Q: The target is small ribosomal subunit protein bS6, from Bacillota.

Target sequence: MREYETMYILDPELDEESINGLVDKFKALIEERGGEVKEIDRWGKRRLAYPISHRKEGYYVVMNFSATPSAAQEMERVFKITTGVLRHIIFRKDK

Starting minibinder: QKYSYAEVKEIFEKMSEEDAKEYIRKTLADLSVGKLMNKIIERIDKESLVKLFYFIFGDDEDEQ

The predicted pose of the binder on its target:
């Protein structure tokens, strides 16, 4: 088990139910693979430094979790194929 | 000002970790997420700072 932090940007045109659904999807993905989601911090809609997929805003979410490297790798794969995820990044925490 | 990943690596290659944090804080100062990003910037290493900068300012070609 390793400590991770992920940040992902969701399409700002998604309604609240769709955003909640995506956040729950990624939480469940980690938990189903034996991980633990420790905190989800929704920063909300923010202006982007540059447009992504023609969007000038994005809905930011930060999630802190513990998981196996293989579970984190699977989440990155799912981020890449999930409609509505504009960008993603996963950090392994120092120490 | 979109950056390739190679360009981002080059910008940070010769900086100390502390200089990299300061550079990113200054660059983000005008973004609405800038203050929120400070929390993450404080706790990640230089390699992760490069990835974070690319996440914010990078083009899409090197992300995959």
């Amino acid at each position: 088990m390793r400590e991770y932090e992920t940040m992902y940007i969701l399409d700002p045109e998604l309604d609240e139910e769709s955003i909640n659904g995506l956040v729950d999807k990624f939480k469940a993905l980690i938990e189903e693979r034996g991980g633990e989601v420790k905190e989800i911090d929704r920063w909300g809609k923010r202006r982007l430094a540059y447009p992504i997929s023609h969007r000038k805003e994005g809905y930011y979410v930060v999630m802190n979790f513990s998981a196996t490297p293989s579970a984190a790798q699977e989440m990155e794969r799912v981020f890449k194929i999930t409609t509505g995820v504009l960008r993603h990044i996963i950090f392994r925490k120092d120490k | 000002q979109k950056y390739s990943y190679a360009e981002v690596k080059e910008i940070f290659e010769k900086m100390s970790e502390e200089d990299a944090k300061e550079y990113i804080r200054k660059t983000l100062a005008d973004l609405s997420v800038g203050k929120l990003m400070n929390k993450i910037i404080e706790r990640i290493d230089k390699e992760s700072l490069v990835k974070l900068f690319y996440f914010i300012f990078g083009d899409d070609e090197d992300e995959q």

A: All structures and binding outcomes here are computed predictions, not measurements.

Q: The first trial makes R43Y and K51M in the binder. Arg43 forms a salt bridge with target Glu5, and Lys51 grazes target Ile89. What happens?

A: Predicted affinity falls, so the starting design remains the template for further mutations. Met51 rests against target Ile89, but Tyr43 only brushes target Lys93. Losing the salt bridge probably outweighs the added packing.

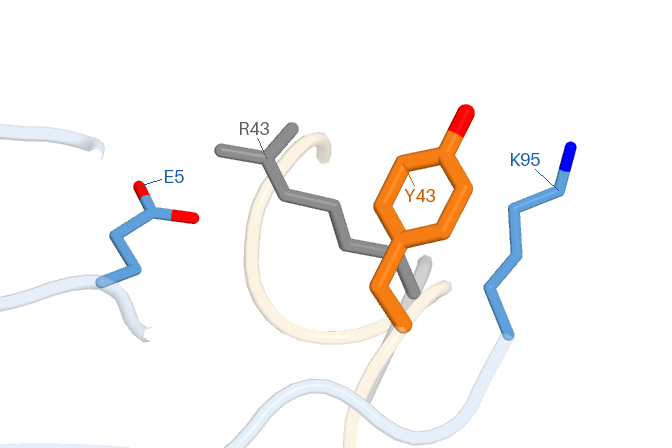
R43Y is shown near target Glu5 and Lys95, with the old side chain gray, the new one orange and target residues blue. Only one of the repeated predictions is pictured each time, with dashes for its possible hydrogen bonds; the description keeps to bonds found in a majority of the models.

Q: What about S32D and K51R? Ser32 sits in a binder loop, lightly touching target Arg46 and Arg47, while Lys51 grazes target Ile89.

A: The modelled interface improves, and this becomes the template. Asp32 forms a salt bridge with target Arg46 and hydrogen-bonds to the Arg47 backbone. Arg51 lies against target Ile89 and hydrogen-bonds to the Ile90 backbone. Either mutation could explain the gain.

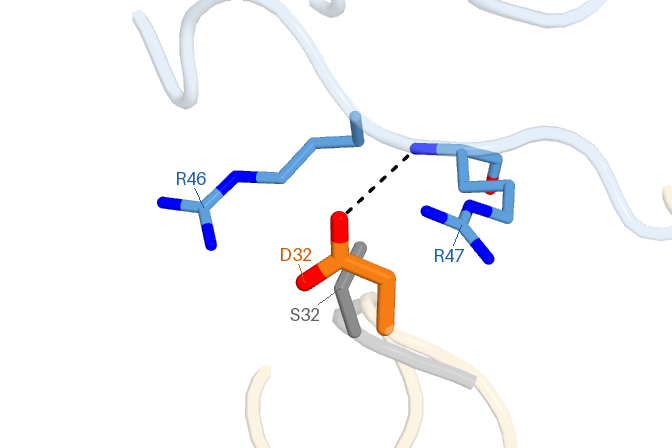
S32D is shown beside target Arg46 and Arg47.

Q: Next come Q1E and M37L. The Gln1 backbone hydrogen-bonds to target Tyr50, and Met37, in binder helix 3, meets target Met7 and Trp43.

A: The pair is predicted to be harmful. Both positions keep their partners, and Glu1 adds packing against Tyr50, so the contacts do not explain the decline.

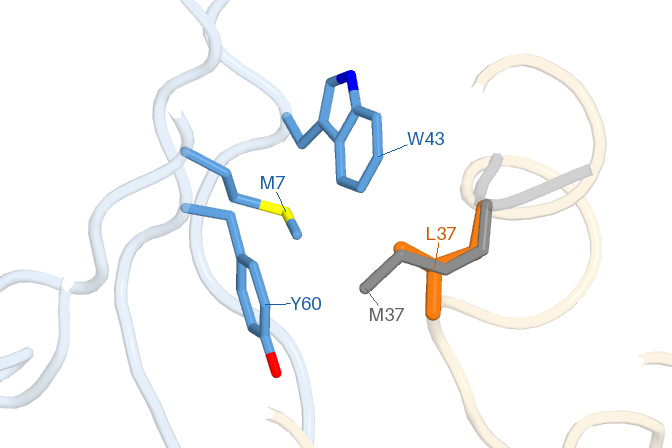
M37L is shown among target Met7, Trp43 and Tyr60.

Q: And the loop mutations K2Y and G58V? Lys2 touches target Tyr50 and hydrogen-bonds to the Pro51 backbone; the Gly58 backbone bonds to target Arg87.

A: Predicted affinity falls sharply. Tyr2 finds no lasting contact, while Val58 keeps the backbone bond. The lost contacts may be responsible, or valine may strain a loop that needs glycine's flexibility.

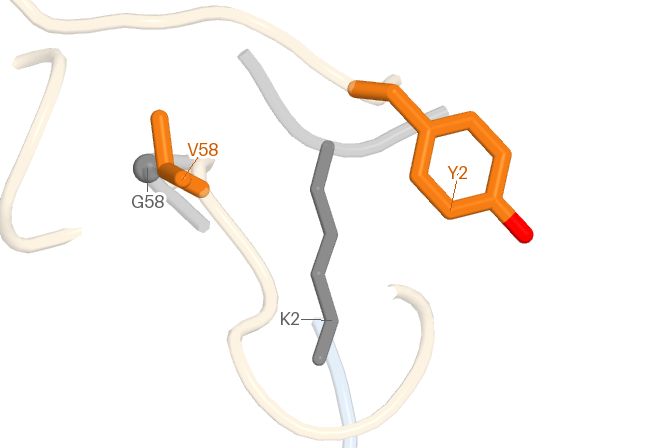
K2Y and G58V are shown with the old binder laid onto the new pose.

Q: How do L52P and F57L fare? In binder helix 4, Leu52 rests on target Phe91, and Phe57 on target Ala49 and Tyr50.

A: This variant is far less likely to bind, by the model. It cannot be placed reliably on the target, so its contacts are unknown. Proline plausibly disrupts the helix, though F57L may contribute.

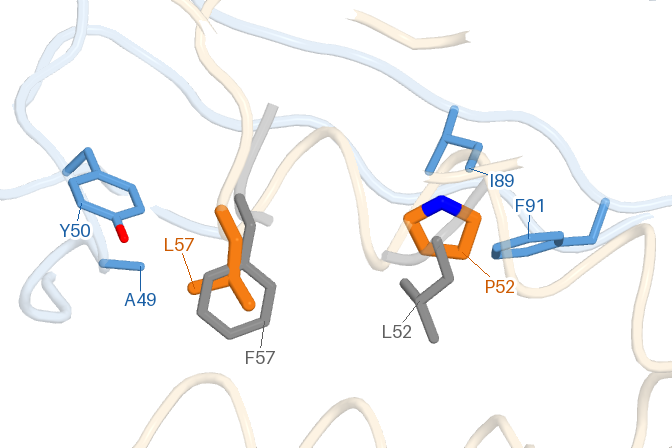
L52P and F57L are laid onto the earlier design's pose, near target Ala49, Tyr50, Ile89 and Phe91.

Q: What of Q1G and E63Y, at opposite ends of the binder? Gln1 has its backbone bond to target Tyr50, and Glu63 has no stable partner.

A: Predicted affinity rises, and both mutations enter the template. Tyr63 lies against target Arg87 and His88 and hydrogen-bonds to the His88 backbone. Gly1 only skims target Tyr50 and Pro51, and binder Lys2 loses its bond to Pro51. The tyrosine seems the likelier contributor, but it is not tested alone.

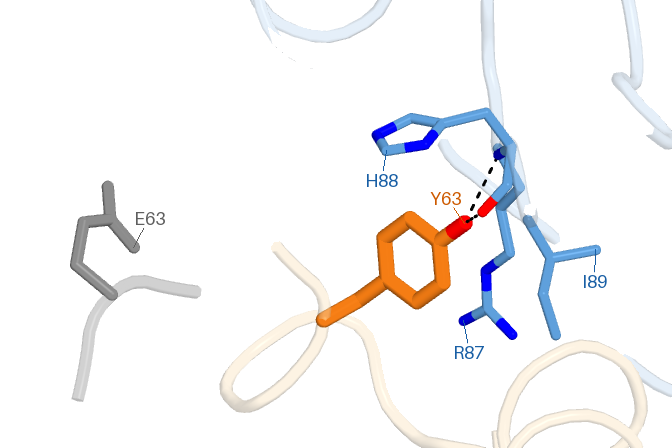
E63Y is shown near target Arg87, His88 and Ile89, with the old binder laid onto the new pose.

Q: Now take L52I and D60H. Leu52 contacts target Phe91, and Asp60, in the binder's tail, forms a salt bridge with target Arg87.

A: The modelled interface deteriorates greatly. Ile52 still meets Phe91, and His60 touches and hydrogen-bonds to Arg87, but the salt bridge is gone. Binder Tyr54 and Tyr63 also lose contacts with Arg87. The negative charge may organize this region, and branched isoleucine may suit the helix less well.

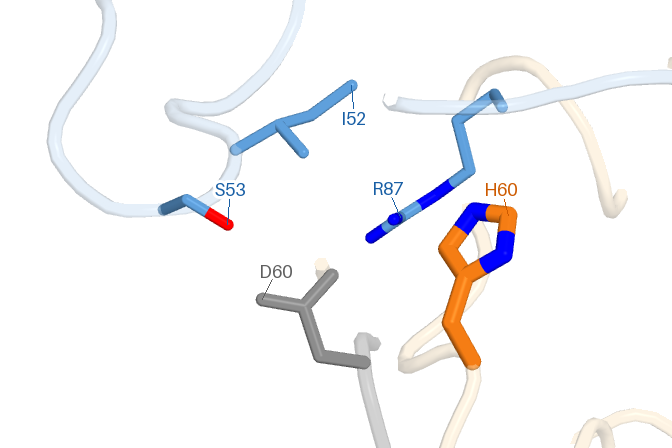
D60H is shown with target Ile52, Ser53 and Arg87.

Q: What do G1S and F57E do? Gly1 skims target Tyr50 and Pro51, and Phe57 covers target Ala49 and Tyr50.

A: Together they are predicted to be very harmful. Ser1 brushes Tyr50, and Glu57 keeps Tyr50 but loses Ala49. A carboxylate is probably a poor substitute for a ring on this largely nonpolar patch.

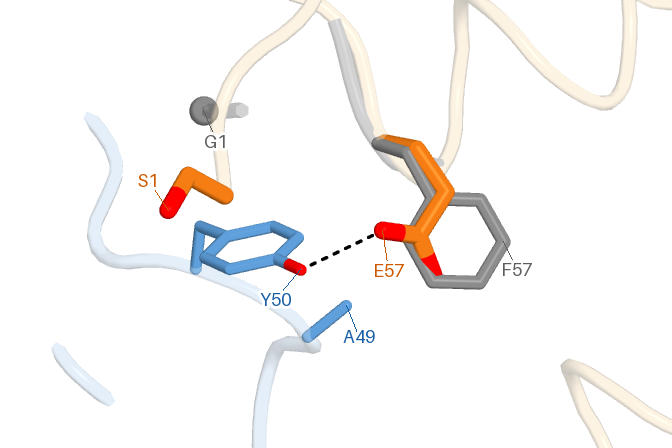
F57E and G1S are shown near target Ala49 and Tyr50.

Q: And D32E with M37W? Asp32 engages target Arg46 and Arg47, while Met37 lies against target Met7 and Trp43.

A: Predicted affinity drops steeply. Glu32 keeps the Arg47 backbone bond but loses the Arg46 salt bridge. Trp37 touches target Met7 and Tyr60, leaving Trp43, and binder Val33 loses Tyr60. Both replacements may be too large to preserve the fit.

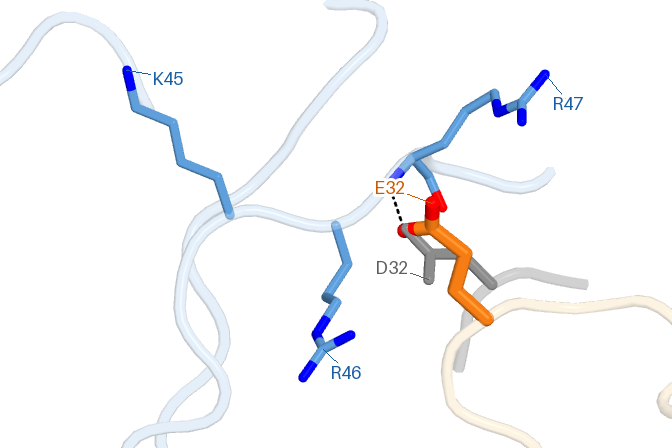
D32E is shown beside target Lys45, Arg46 and Arg47.

Q: How about R43E and S48R? Arg43 pairs with target Glu5 but lies near target Lys93, and Ser48, in helix 4, touches target Phe91.

A: The modelled interface deteriorates. Glu43 pairs with Lys93 but faces the negative Glu5. Arg48 touches target Phe91 and Lys95 and bonds to the Arg92 backbone, yet brings positive charge close to Arg92 and Lys95. Repulsion may outweigh these gains.

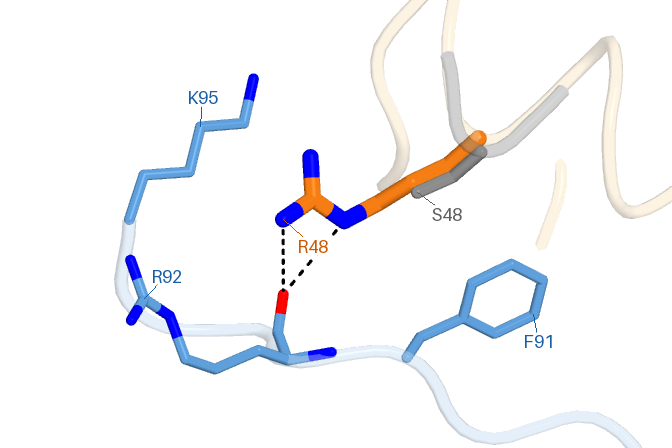
S48R is shown with target Phe91, Arg92 and Lys95.

Q: Next are L31F and F55Y. Leu31 touches target Ala49. Phe55 nestles among target Met7, Ile9, Arg87, His88 and Ile89, its backbone bonded to Arg87.

A: By the model, binding becomes much less likely. Both positions retain their partners, and Tyr55 adds a hydrogen bond to the Met7 backbone. Elsewhere, binder Ile40 shifts from target Glu5 to Met7, and binder Tyr54 loses its bond to target Arg87. Accommodating the hydroxyl or the larger Phe31 may disturb the neighbors.

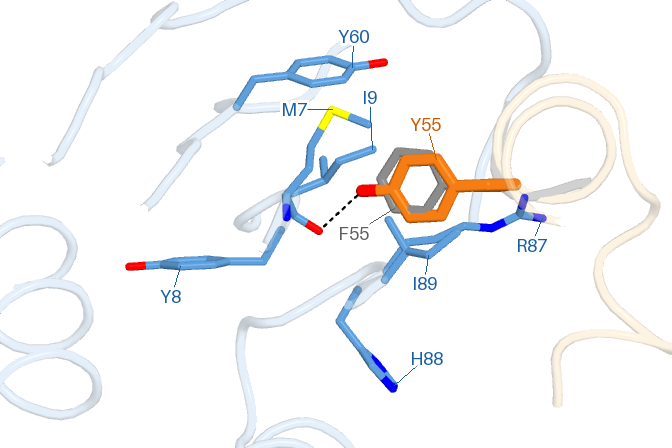
F55Y is shown among target residues including Met7, Ile9, Arg87, His88 and Ile89.

Q: What happens with L36K and S48D? Leu36, in helix 3, rests on target Trp43, and Ser48 on target Phe91.

A: The pair is predicted to be helpful and joins the template. Asp48 keeps Phe91 and adds a salt bridge with target Lys95. Lys36 lies along target Trp43 and Arg46, despite sharing the arginine's charge. The new salt bridge is a plausible cause, since this corner of the target is positive.

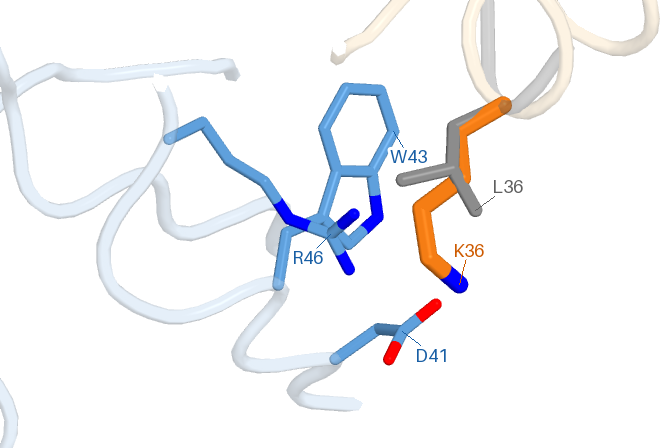
L36K is shown near target Asp41, Trp43 and Arg46.

Q: And M37A with L52Y? Met37 contacts target Met7 and Trp43, and Leu52 contacts target Phe91.

A: Predicted affinity falls. Ala37 reaches only Trp43, while Tyr52 touches Met7 as well as Phe91. The tyrosine may not make up for the nonpolar packing lost with methionine.

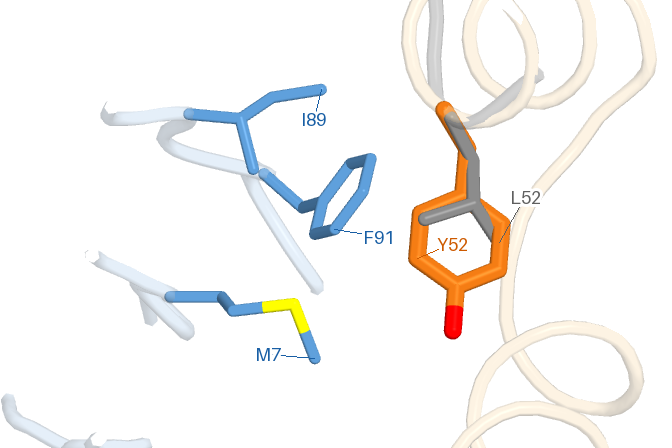
L52Y is shown with target Met7, Ile89 and Phe91.

Q: What about V33E and F57Q? Val33, in helix 3, sits against target Trp43, Arg46 and Tyr60; Phe57 covers target Ala49 and Tyr50.

A: The model makes this variant less likely to bind. Glu33 has no stable contact, Gln57 keeps only Tyr50, and binder Asp32 loses its bond to target Arg47. Both sites appear to prefer nonpolar side chains.

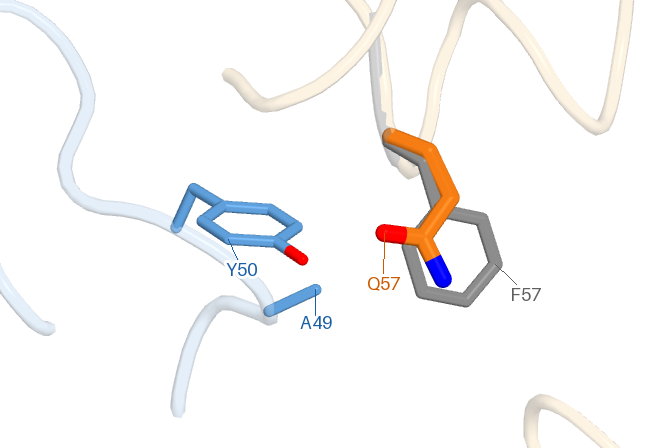
F57Q is shown beside target Ala49 and Tyr50.

Q: D48S and R51K restore starting residues. Asp48 touches target Phe91 and pairs with Lys95, while Arg51 touches target Ile89 and bonds to the Ile90 backbone. What follows?

A: The modelled interface deteriorates. Packing on Phe91 and Ile89 survives, but the salt bridge and hydrogen bond vanish. That suggests these polar contacts matter, without separating their contributions.

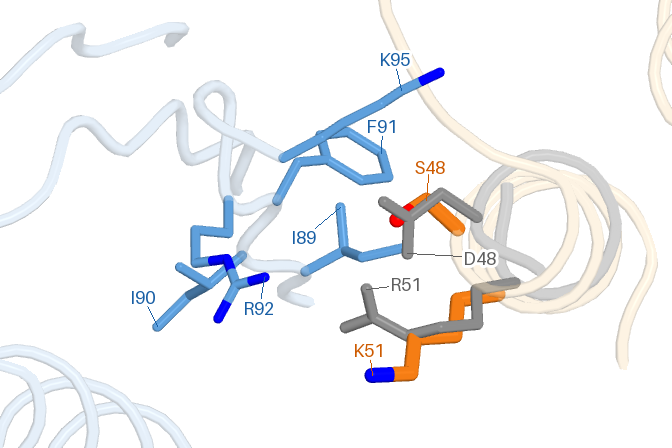
R51K and D48S are shown near target Ile89, Ile90, Phe91 and Lys95.

Q: How do D30G and V33I fare? Loop residue Asp30 has no regular partner, and Val33 meets target Trp43, Arg46 and Tyr60.

A: They are predicted to be harmless but bring no clear gain, so the template stays. Ile33 keeps Arg46 and Tyr60, though not Trp43, and Gly30 remains unengaged. A similar nonpolar side chain seems sufficient at position 33.

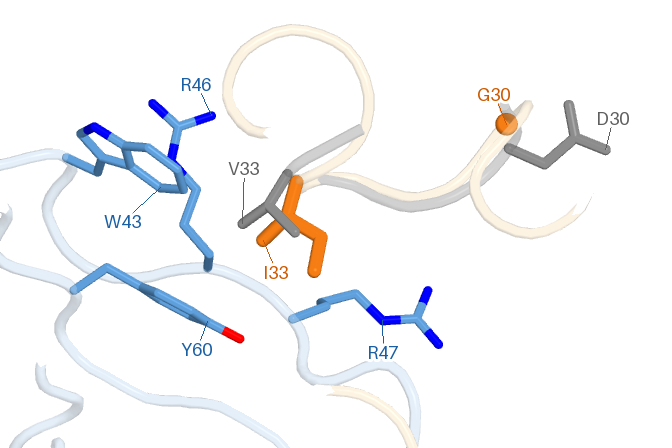
V33I and D30G are shown with target Trp43, Arg46, Arg47 and Tyr60.

Q: And K2P with Y3F? Lys2 leans on target Tyr50, and Tyr3 has no lasting target contact.

A: Predicted affinity is about level, and the template is kept. Pro2 also leans on Tyr50, which Phe3 just grazes, so this contact apparently does not require lysine's charge.

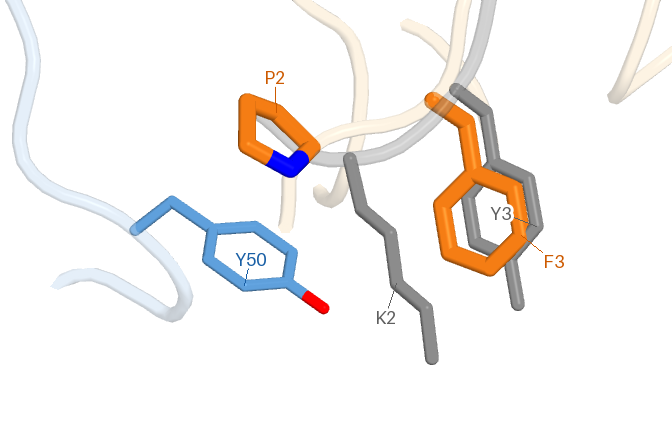
K2P and Y3F are shown beside target Tyr50.

Q: What of D30G with I56V? Asp30 lacks a steady partner, and Ile56, in helix 4, brushes target Ala49 and Arg87.

A: The modelled interface is about as good as before, and neither mutation is adopted. Val56 makes the same light contacts and Gly30 gains none, which suggests peripheral roles.

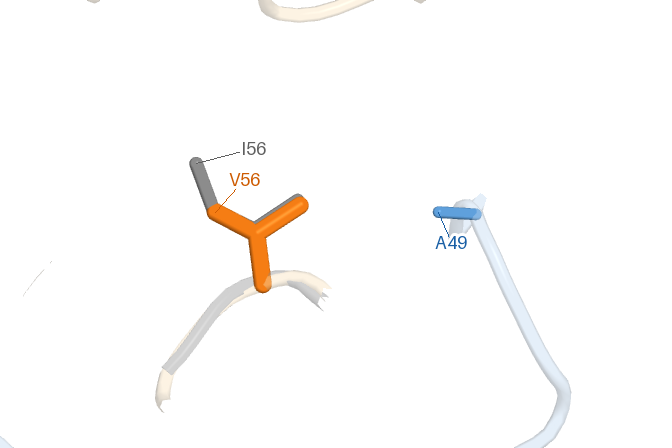
I56V is shown near target Ala49.

Q: What if K2P and V33I are combined? Lys2 touches target Tyr50, and Val33 touches target Trp43, Arg46 and Tyr60.

A: Binding is about equally likely, by the model, and the template stands. Both replacements keep those partners, which may be why little changes.

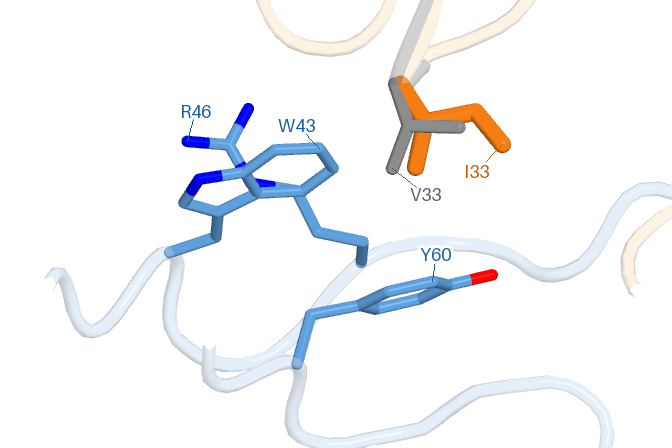
V33I is shown among target Trp43, Arg46 and Tyr60.

Q: Which design is best overall?

A: It is the template carrying Q1G, S32D, L36K, S48D, K51R and E63Y. Its interface is modelled with confidence, and it is predicted to be far better than the start.

Its sequence: GKYSYAEVKEIFEKMSEEDAKEYIRKTLADLDVGKKMNKIIERIDKEDLVRLFYFIFGDDEDYQ

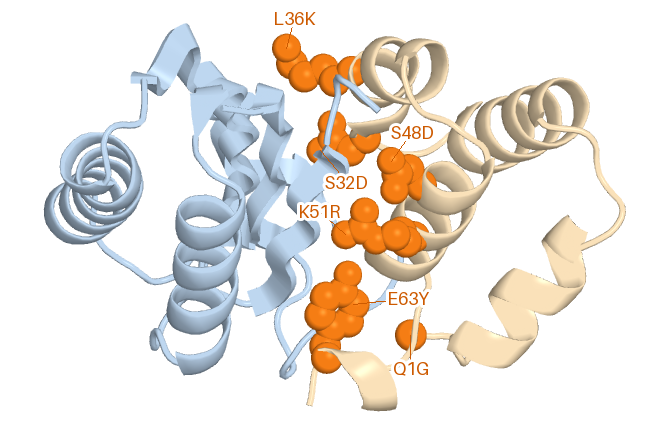
The final complex is shown with the target pale blue, the binder pale orange and side chains that differ from the start as orange spheres.

Q: What does this target want from a binder?

A: The predictions favor a nonpolar center against the target's strands, though paired mutations make each position's role an inference. Binder Phe55 sits among target Met7, Ile9 and Ile89. Binder Val33, Met37 and Ile40 surround target Trp43, with isoleucine also tolerated at 33. Binder Ile44 and Leu52 cover target Phe91, and aromatic Phe57 covers the target loop at Ala49 and Tyr50.

Around that center, they favor complementary charges: aspartates at binder positions 32, 48 and 60 facing target Arg46, Lys95 and Arg87, and binder Arg43 facing target Glu5. Binder Arg51 reaches the target backbone, and Tyr63 adds packing on target Arg87.

They disfavor breaking those salt bridges, putting proline in helix 4, making binder positions 33 and 57 polar, or replacing Met37 with leucine, alanine or tryptophan. An added hydrogen bond, as with Tyr55, is no guarantee of a better predicted fit.